# Nanobody variants against LSm3

The target is U6 snRNA-associated Sm-like protein LSm3 from Dikarya, a subunit of the RNA-binding LSm rings.

Target sequence: MADAVEDAGSVSEPMDLVRLLLDEVVCVKLRGDRELKGRLHAYDSHCNLVLGEVEETIYVVDDEDTEEDDLKTISRKSEMLFVRGDSVVLISPFTRS

Starting nanobody (VHH, 120 residues): QVQLVESGGGLVQAGGSLRLSCAASGFTFPILSMNWFRRAPGKEREFVAAIFEGEGSTFYTDSVQGRFTISRDHAKNTVSLQMNSLRPEDTAVYYCAAIAEDDDENNLYWGQGTRVTVSA

Co-folded model of the target and the binder:
């Protein structure tokens, strides 16, 4: 709601918007085309993050060149992960469907 | 030799207070954040509170916001959790957790836990 954003105080930096995502499941895009899904527990002014219940999906190209449509994935899970702010490209709400 | 040792747990009546402490020792690398988690009987461990080492920013799960306060004693390398207005739902084993950067990797360290029981 627009009223909720106004009640969050002055919004003058991208990190002010991150405060609205506390305790929400977020997608975090990192440099190097890595993406994480996790619950945002904490952040600081340098965009360092603590995420919980973290899941990273890693897409792997098969060694066989003949299976062009067969993408394999590896899921990496962490109970909690510290994300360095200098690696963060984008933080967004996780939305299913 | 890295150790996290919790203390301060016990039995308290609803509405009461307890102060938990966590002493960190043996870390030869930077601690990035200190955290508290809890596990209620029959449930998974859940996040309670965090404090960042750098700026000292603090964060709390919604169910404890306004009742719990996390704080850090830099001189003794300890973190505390002041728990006020306790409810039976706060009954759990409370775990101290540290995230530290060892050899350029995030490592998560857990204490053994301290039991908190809040009676009606």
């Amino acid at each position: 709601m627009a009223d909720a954003v106004e009640d969050a105080g002055s919004v003058s930096e991208p990190m002010d918007l991150v405060r609205l995502l506390l305790d929400e499941v977020v997608c975090v895009k990192l440099r190097g085309d890595r993406e994480l899904k996790g619950r945002l527990h904490a952040y600081d002014s340098h965009c360092n993050l603590v995420l919980g219940e973290v899941e990273e999906t890693i897409y792997v190209v098969d060694d066989e060149d003949t299976e062009e449509d067969d993408l394999k994935t590896i899921s990496r899970k962490s109970e909690m992960l510290f994300v360095r702010g200098d690696s963060v490209v984008l933080i967004s709400p996780f939305t299913r469907s | 030799q890295v150790q996290l040792v919790e203390s301060g747990g016990g039995l308290v009546q609803a509405g009461g207070s307890l102060r938990l402490s966590c002493a960190a020792s043996g870390f030869t690398f930077p601690i990035l954040s200190m955290n508290w988690f809890r596990r209620a009987p029959g449930k998974e461990r859940e996040f309670v509170a965090a404090i960042f080492e750098g700026e000292g920013s603090t964060f709390y799960t919604d169910s404890v916001q306004g009742r719990f306060t996390i704080s850090r004693d830099h001189a003794k390398n300890t973190v505390s959790l002041q728990m006020n207005s306790l409810r039976p739902e706060d009954t759990a084993v409370y775990y101290c957790a540290a995230i530290a950067e060892d050899d350029d990797e995030n490592n998560l360290y857990w204490g053994q836990g301290t039991r908190v029981t809040v009676s009606a």

The site lies mostly on the target's strands. It includes the nonpolar Ala42, Val50, Met80, Leu81 and Phe82, along with His41, Tyr43, Asp44 and Asn48. Target loops add Leu22, His46 and Glu79, and a helix adds Arg19. Numbering runs sequentially along each chain and follows no antibody scheme.

All structures and binding outcomes here are computational estimates, and none has been measured. Each variant is built on the best design so far, the incumbent, and compared with it. Swaps carry forward only when a variant replaces the incumbent.

1. With p.Leu108Phe in CDR3, the binder's predicted hold on the target is essentially unchanged. Leucine rests against target Met80, and phenylalanine keeps that contact while also reaching target Glu79. The wider reach of the ring brings no evident benefit, so the starting design remains the incumbent.

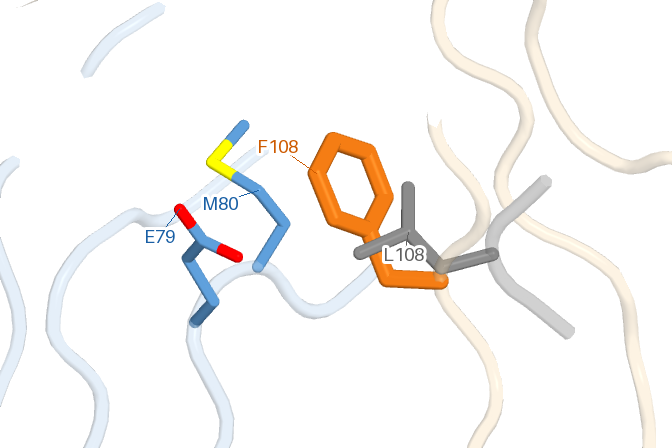
Close-up of p.Leu108Phe, with the old side chain in gray, the new one in orange, and target Glu79 and Met80 in blue. Throughout, dashed lines are the polar contacts of just the one model drawn; some don't hold up in repeat predictions, and the text doesn't count them.

2. The bottom line on p.Asn106Gln/p.Leu108Trp, both in CDR3, is improved predicted binding. Glutamine, one methylene longer than asparagine, keeps the packing and backbone hydrogen bond with target Phe82 but gives up target Leu81. Tryptophan leaves target Met80 for Ser78 and Glu79, forming a hydrogen bond with the latter. Neither swap can be credited alone, and both pass into the new incumbent.

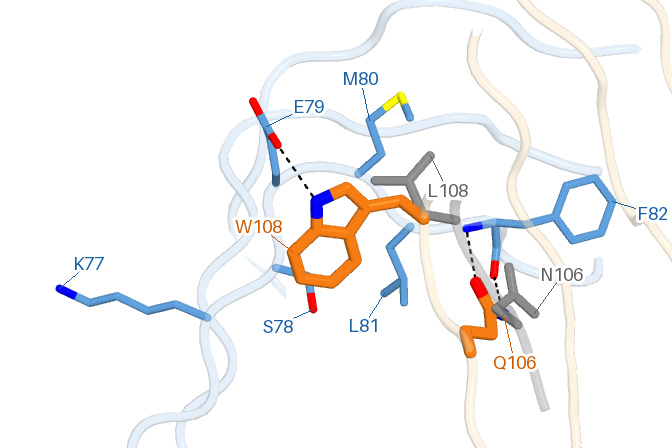
The p.Asn106Gln/p.Leu108Trp swaps beside the target stretch from Lys77 to Phe82.

3. Modelled binding after p.Ala50Leu/p.Glu55Gln, both in CDR2, is weaker. Alanine only grazes target Ala42, whereas leucine presses against target Ala42 and Val50. Binder residue 55 loses its charge and moves its hydrogen bond from target His46 to Ser45. Elsewhere, binder Phe52, Ile99 and Trp108 lose touch with target Asn48, Met80 and Ser78, respectively. Either swap could be disturbing the wider fit.

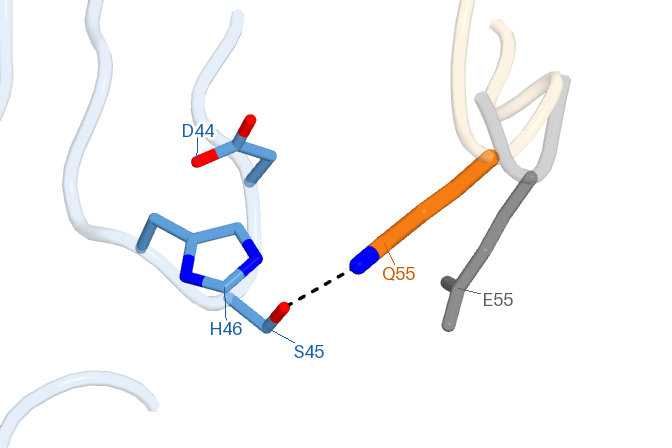
The p.Glu55Gln swap near target Asp44, Ser45 and His46, with the old binder laid onto the new pose.

4. For the p.Ser57Ile variant in CDR2, predicted affinity declines sharply. Serine just brushes target Asp44, while isoleucine packs against it, and binder Ile99 and Trp108 again part from target Met80 and Ser78. A branched hydrocarbon beside a carboxylate may displace water without offering a hydrogen bond in return.

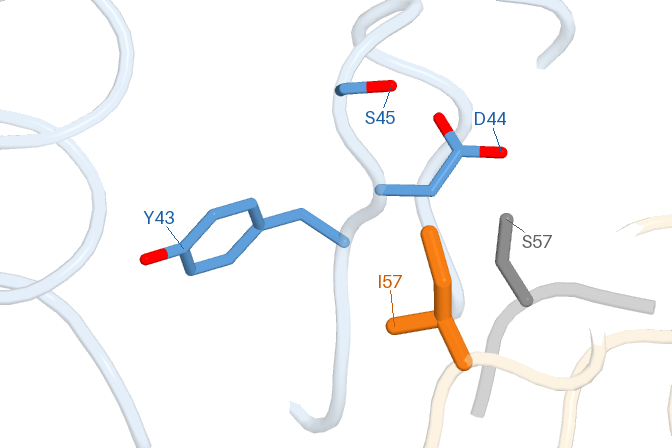
Close-up of p.Ser57Ile with target Tyr43, Asp44 and Ser45.

5. The complex with the binder bearing p.Phe52Met in CDR2 is predicted to be about as tight as the incumbent's. Methionine covers the same target residues as the ring: Ala42, Tyr43, Asp44, Asn48, Val50 and Phe82. Other contacts shuffle, with binder Glu55 trading its hydrogen bond to target His46 for one to the target Ser45 backbone. A flexible nonpolar chain seems an adequate substitute, but with no gain, Phe52 stays.

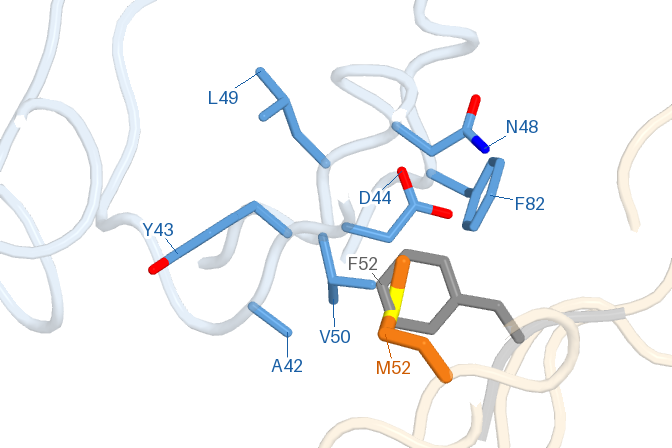
The p.Phe52Met swap among target residues including Tyr43, Asn48, Val50 and Phe82.

6. With p.Glu55Ala/p.Phe59Ile in CDR2, the binder's computed hold loosens. Alanine cannot make glutamate's hydrogen bond to target His46 and finds no lasting partner. Isoleucine keeps target Leu22, Ala42 and Tyr43 but misses His41, which the phenylalanine ring reaches. Both swaps remove contacts, so either or both may account for the decline.

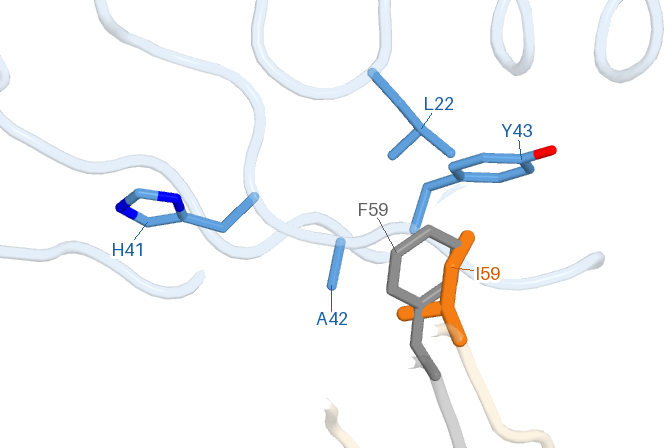
Close-up of p.Phe59Ile with target Leu22, His41, Ala42 and Tyr43.

7. The verdict on p.Ser33Tyr/p.Ala97Val, in CDR1 and CDR3, is poorer predicted binding. Serine touches target Phe82, and tyrosine spreads onto target Ala42 and Val50 as well. Valine, like alanine, hardly meets target Met80. Binder Phe52 loses target Asn48, and binder Glu55 shifts its hydrogen bond from target His46 to the Ser45 backbone. The new ring may crowd its neighbours, although a cost from valine cannot be excluded.

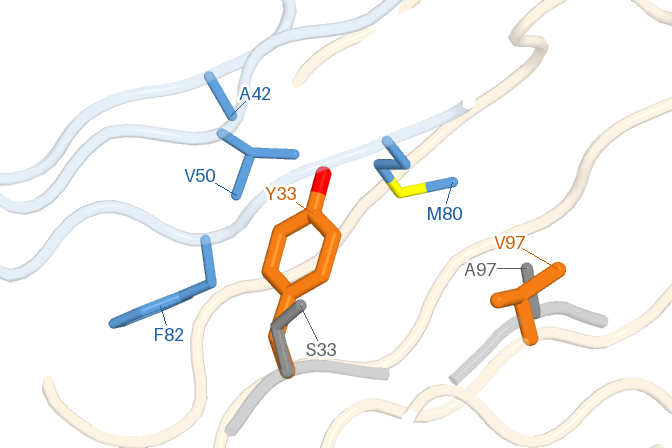
The p.Ser33Tyr/p.Ala97Val swaps with target Ala42, Val50, Met80 and Phe82.

8. Binding after p.Asp102Arg in CDR3 is predicted to be stronger. Neither side chain keeps in contact with the target, so direct contacts do not explain the gain. The target is acidic overall, and replacing a negative charge with a positive one might help at a distance. Arg102 joins Gln106 and Trp108 in the incumbent.

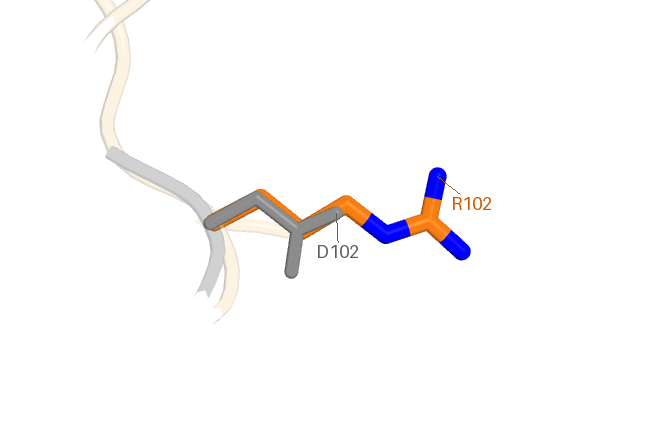
Close-up of p.Asp102Arg, with no target residue near enough to be drawn.

9. For p.Ser57Ile, now made on the incumbent carrying Arg102, computed affinity declines. As in variant 4, a glancing contact with target Asp44 becomes direct packing. The drop is less severe here, but seeing one in both backgrounds supports the inference that isoleucine is a poor neighbour for this acidic residue.

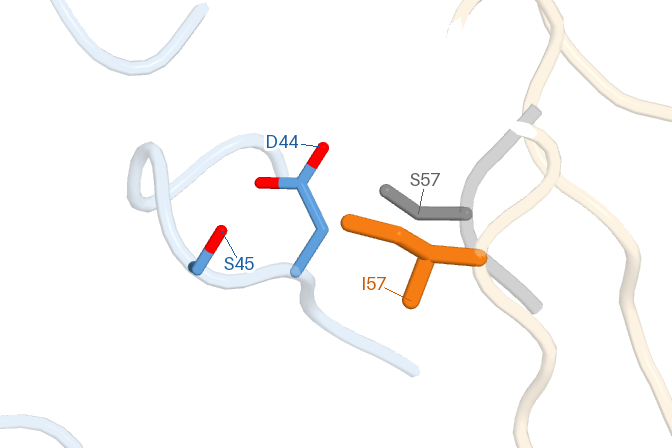
The p.Ser57Ile swap beside target Asp44 and Ser45.

10. The complex with the binder bearing p.Leu32Met/p.Ser57Arg, in CDR1 and CDR2, is expected to be far looser than the incumbent's. Beforehand, Leu32 lies against target Phe82 and Ser57 skims target Asp44. Afterward, the binder cannot be placed reliably, so there are no new contacts to interpret. Arginine might seem a natural partner for aspartate, but nothing here supports that pairing, and the two swaps cannot be separated.

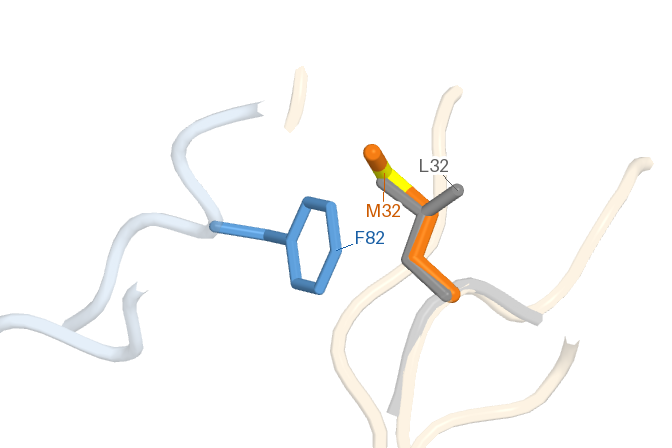
The p.Leu32Met swap near target Phe82, with the variant laid onto the earlier design's pose.

11. With p.Asn35Trp in CDR1, the binder's modelled hold loosens greatly. Asparagine sits just within reach of target Val50 and Met80, nonpolar residues that could in principle welcome a larger partner. The position of the tryptophan variant on the target is too uncertain to assign contacts. One plausible reading is that an indole needs more room than this spot offers.

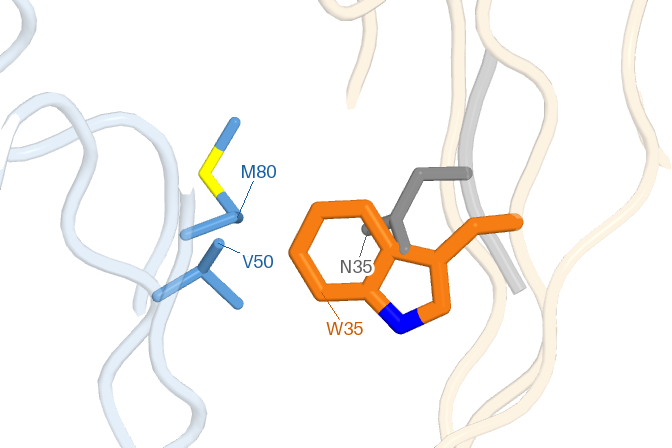
Close-up of p.Asn35Trp with target Val50 and Met80.

12. The bottom line on p.Trp108Ala in CDR3 is improved computed binding. Alanine gives up tryptophan's packing against target Ser78 and Glu79, including the hydrogen bond, and settles against target Met80, as the original leucine does. Those tryptophan contacts are apparently dispensable, and a small side chain may let the loop seat more comfortably. The incumbent now carries Arg102, Gln106 and Ala108.

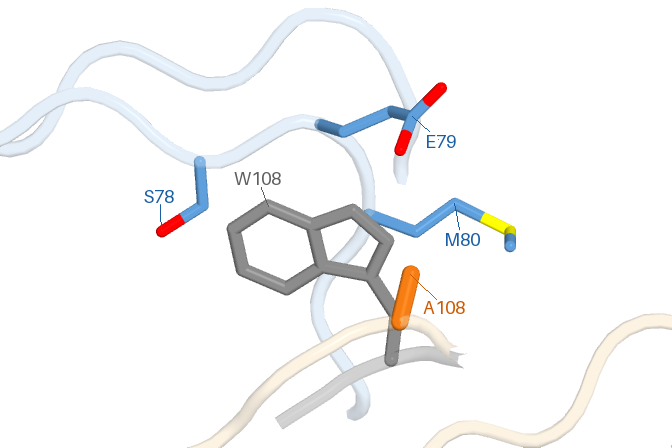
The p.Trp108Ala swap beside target Ser78, Glu79 and Met80.

13. Predicted binding after p.Ile99Gln in CDR3 is much weaker. Isoleucine nestles among target Val50, Met80, Leu81 and Phe82, while glutamine retains only Met80 and Phe82. Binder Ser33 and Asn35 gain some packing, but framework Phe37 and Phe47 lose target His41 and Ala42, respectively. The likely cost is burying a polar amide among side chains that offer it little hydrogen bonding.

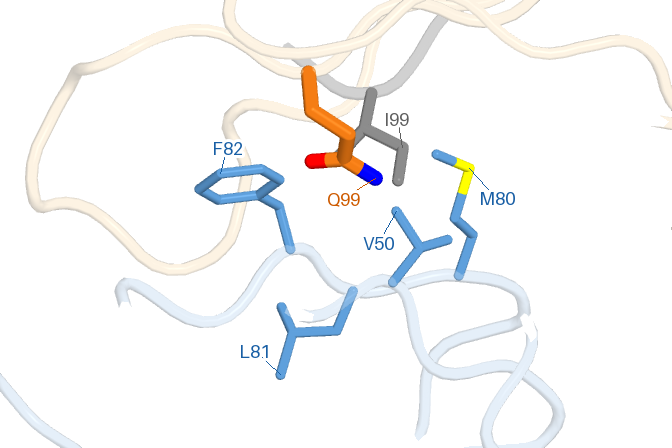
Close-up of p.Ile99Gln with target Val50, Met80, Leu81 and Phe82.

14. For the p.Ser33Met variant in CDR1, modelled affinity declines. Methionine turns serine's faint contacts with target Val50 and Phe82 into full packing, while binder Ser57 comes away from target Asp44. Its nonpolar chemistry should suit these partners, which points to size as the problem, in keeping with the tyrosine in variant 7.

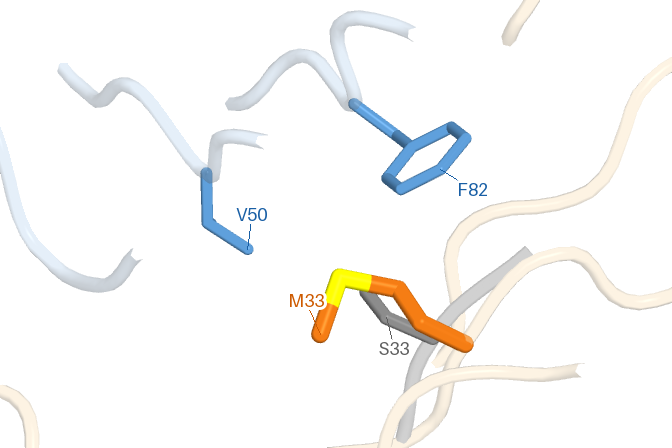
The p.Ser33Met swap next to target Val50 and Phe82.

15. The complex with the binder bearing p.Phe52Arg in CDR2 is predicted to be looser than the incumbent's. Arginine keeps target Asn48 and Phe82 but loses Ala42, Tyr43, Asp44 and Val50, and no salt bridge to Asp44 appears. Binder Glu55 also loses its hydrogen bond to target Hi​s46. Since methionine is tolerated here, the position seems to need broad nonpolar coverage more than aromaticity.

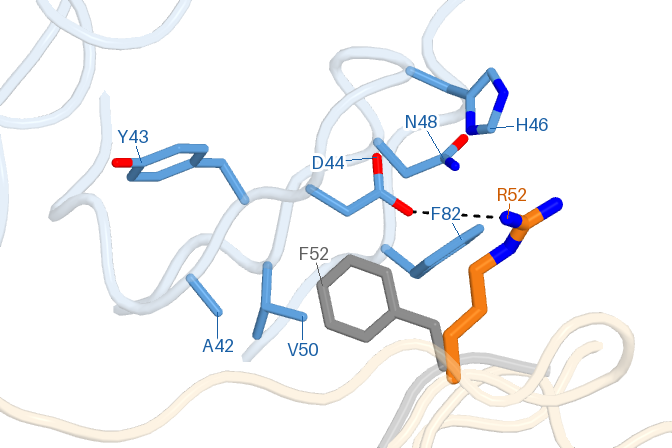
Close-up of p.Phe52Arg with target residues including Asp44, Asn48, Val50 and Phe82.

16. With p.Phe52Ile/p.Glu55Gly in CDR2, the binder's expected hold loosens severely. Isoleucine reaches target Tyr43, Asp44 and Phe82 but no longer Ala42, Asn48 or Val50. Glycine drops the hydrogen bond to target His46 and may make the loop more flexible. Shorter reach and a floppier loop could both contribute, and the pair does not show which matters more.

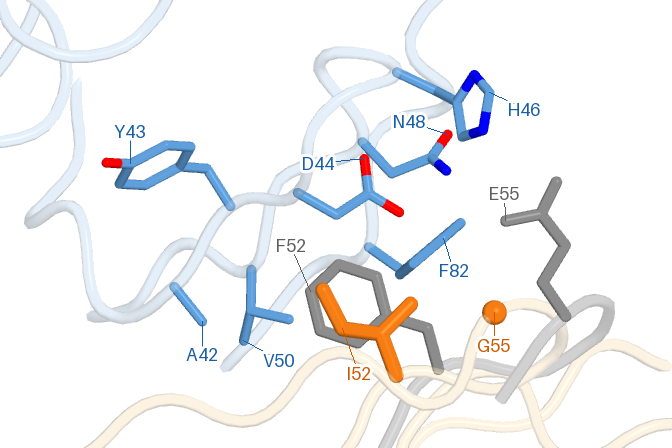
The p.Phe52Ile/p.Glu55Gly swaps with target residues including Tyr43, Asp44, His46 and Phe82.

17. The verdict on p.Leu32Gln in CDR1 is poorer modelled binding. Both side chains touch target Phe82, and binder Ser33 now does too. However, binder Gln106 loses its packing against target Leu81 and Phe82, along with its hydrogen bond to the Phe82 backbone. Leucine probably suits the aromatic ring better and may also help keep CDR3 in place.

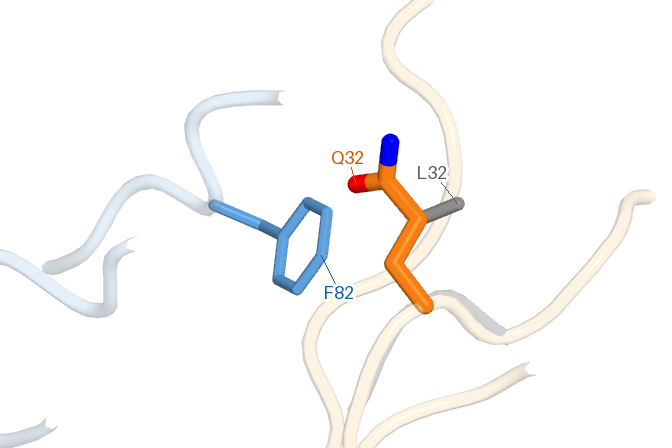
Close-up of p.Leu32Gln with target Phe82.

18. Computed binding after p.Ser33Trp in CDR1 is far weaker. Where serine only skims target Val50 and Phe82, tryptophan presses on both and on target Ala42, Tyr43 and Asp44, and the binder shifts position. Binder Phe37, Phe47 and Phe52 lose target His41, Ala42 and Asn48, respectively, and binder Asp62 approaches the like-charged target Asp23. The indole appears to win its contacts by prying established ones apart.

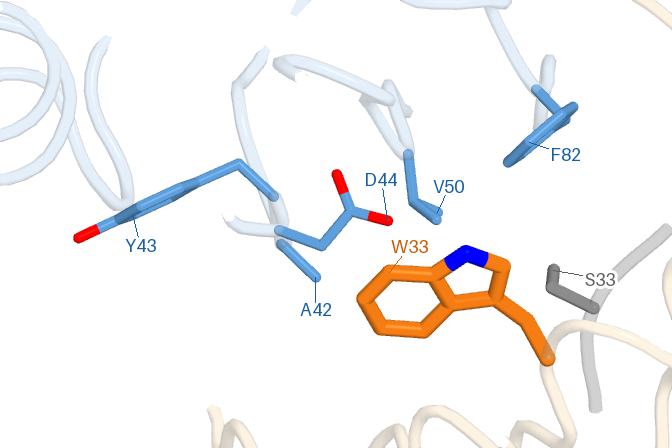
The p.Ser33Trp swap among target Ala42, Tyr43, Asp44, Val50 and Phe82.

19. For the p.Asp103Glu/p.Asn107Ser variant in CDR3, predicted affinity holds about steady. Neither position has a persistent target contact before or after. The first swap preserves a negative charge and the second a small polar side chain, which is consistent with so little effect. The incumbent stays.

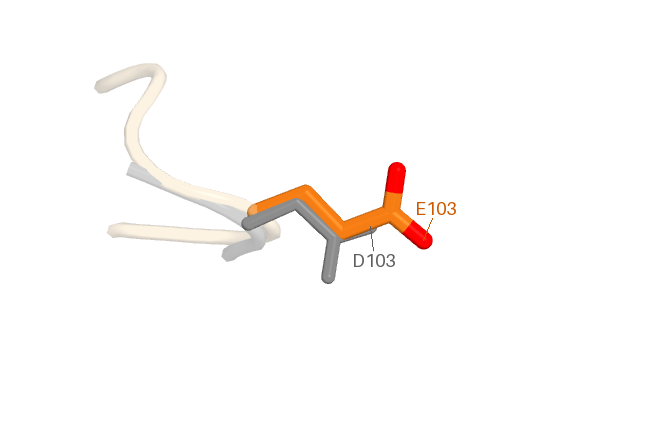
Close-up of p.Asp103Glu, with no target residue close enough to appear.

The best design overall is variant 12, which differs from the start by p.Asp102Arg/p.Asn106Gln/p.Leu108Ala. It is predicted to bind far better than the starting nanobody, and its interface is modelled with confidence.

Final sequence: QVQLVESGGGLVQAGGSLRLSCAASGFTFPILSMNWFRRAPGKEREFVAAIFEGEGSTFYTDSVQGRFTISRDHAKNTVSLQMNSLRPEDTAVYYCAAIAERDDEQNAYWGQGTRVTVSA

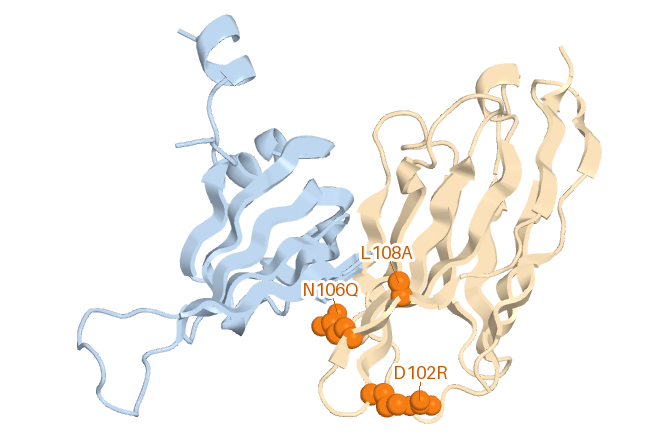
The whole final complex, with the target in pale blue, the binder in pale orange and the side chains that differ from the start as orange spheres.

Against this target, the predictions favor nonpolar side chains over the strand surface around target Val50, Met80 and Phe82. Binder Leu32, Phe52 and Ile99 carry this packing, and each fares worse with the polar or charged replacement tried, while methionine can stand in at 52. Binder Phe37, Phe47 and Phe59 extend the coverage toward target His41, Ala42 and Tyr43. At binder position 108, a small alanine against target Met80 is preferred to tryptophan.

Polar contacts complete the favored interface. Binder Gln106 hydrogen-bonds to the target Phe82 backbone, Glu55 to target His46 and Trp110 to target Glu79, while binder Arg45 and Asp62 form salt bridges with target Glu79 and Arg19. None of these binder residues is swapped alone, so their individual worth is uncertain. Arginine is favored over aspartate at binder position 102 despite having no lasting contact.

The predictions argue against adding bulk at binder Ser33, Asn35 and Ser57. These small polar residues lie close to the target, and every variant that enlarges one has weaker modelled binding, even where the new side chain touches more of the surface.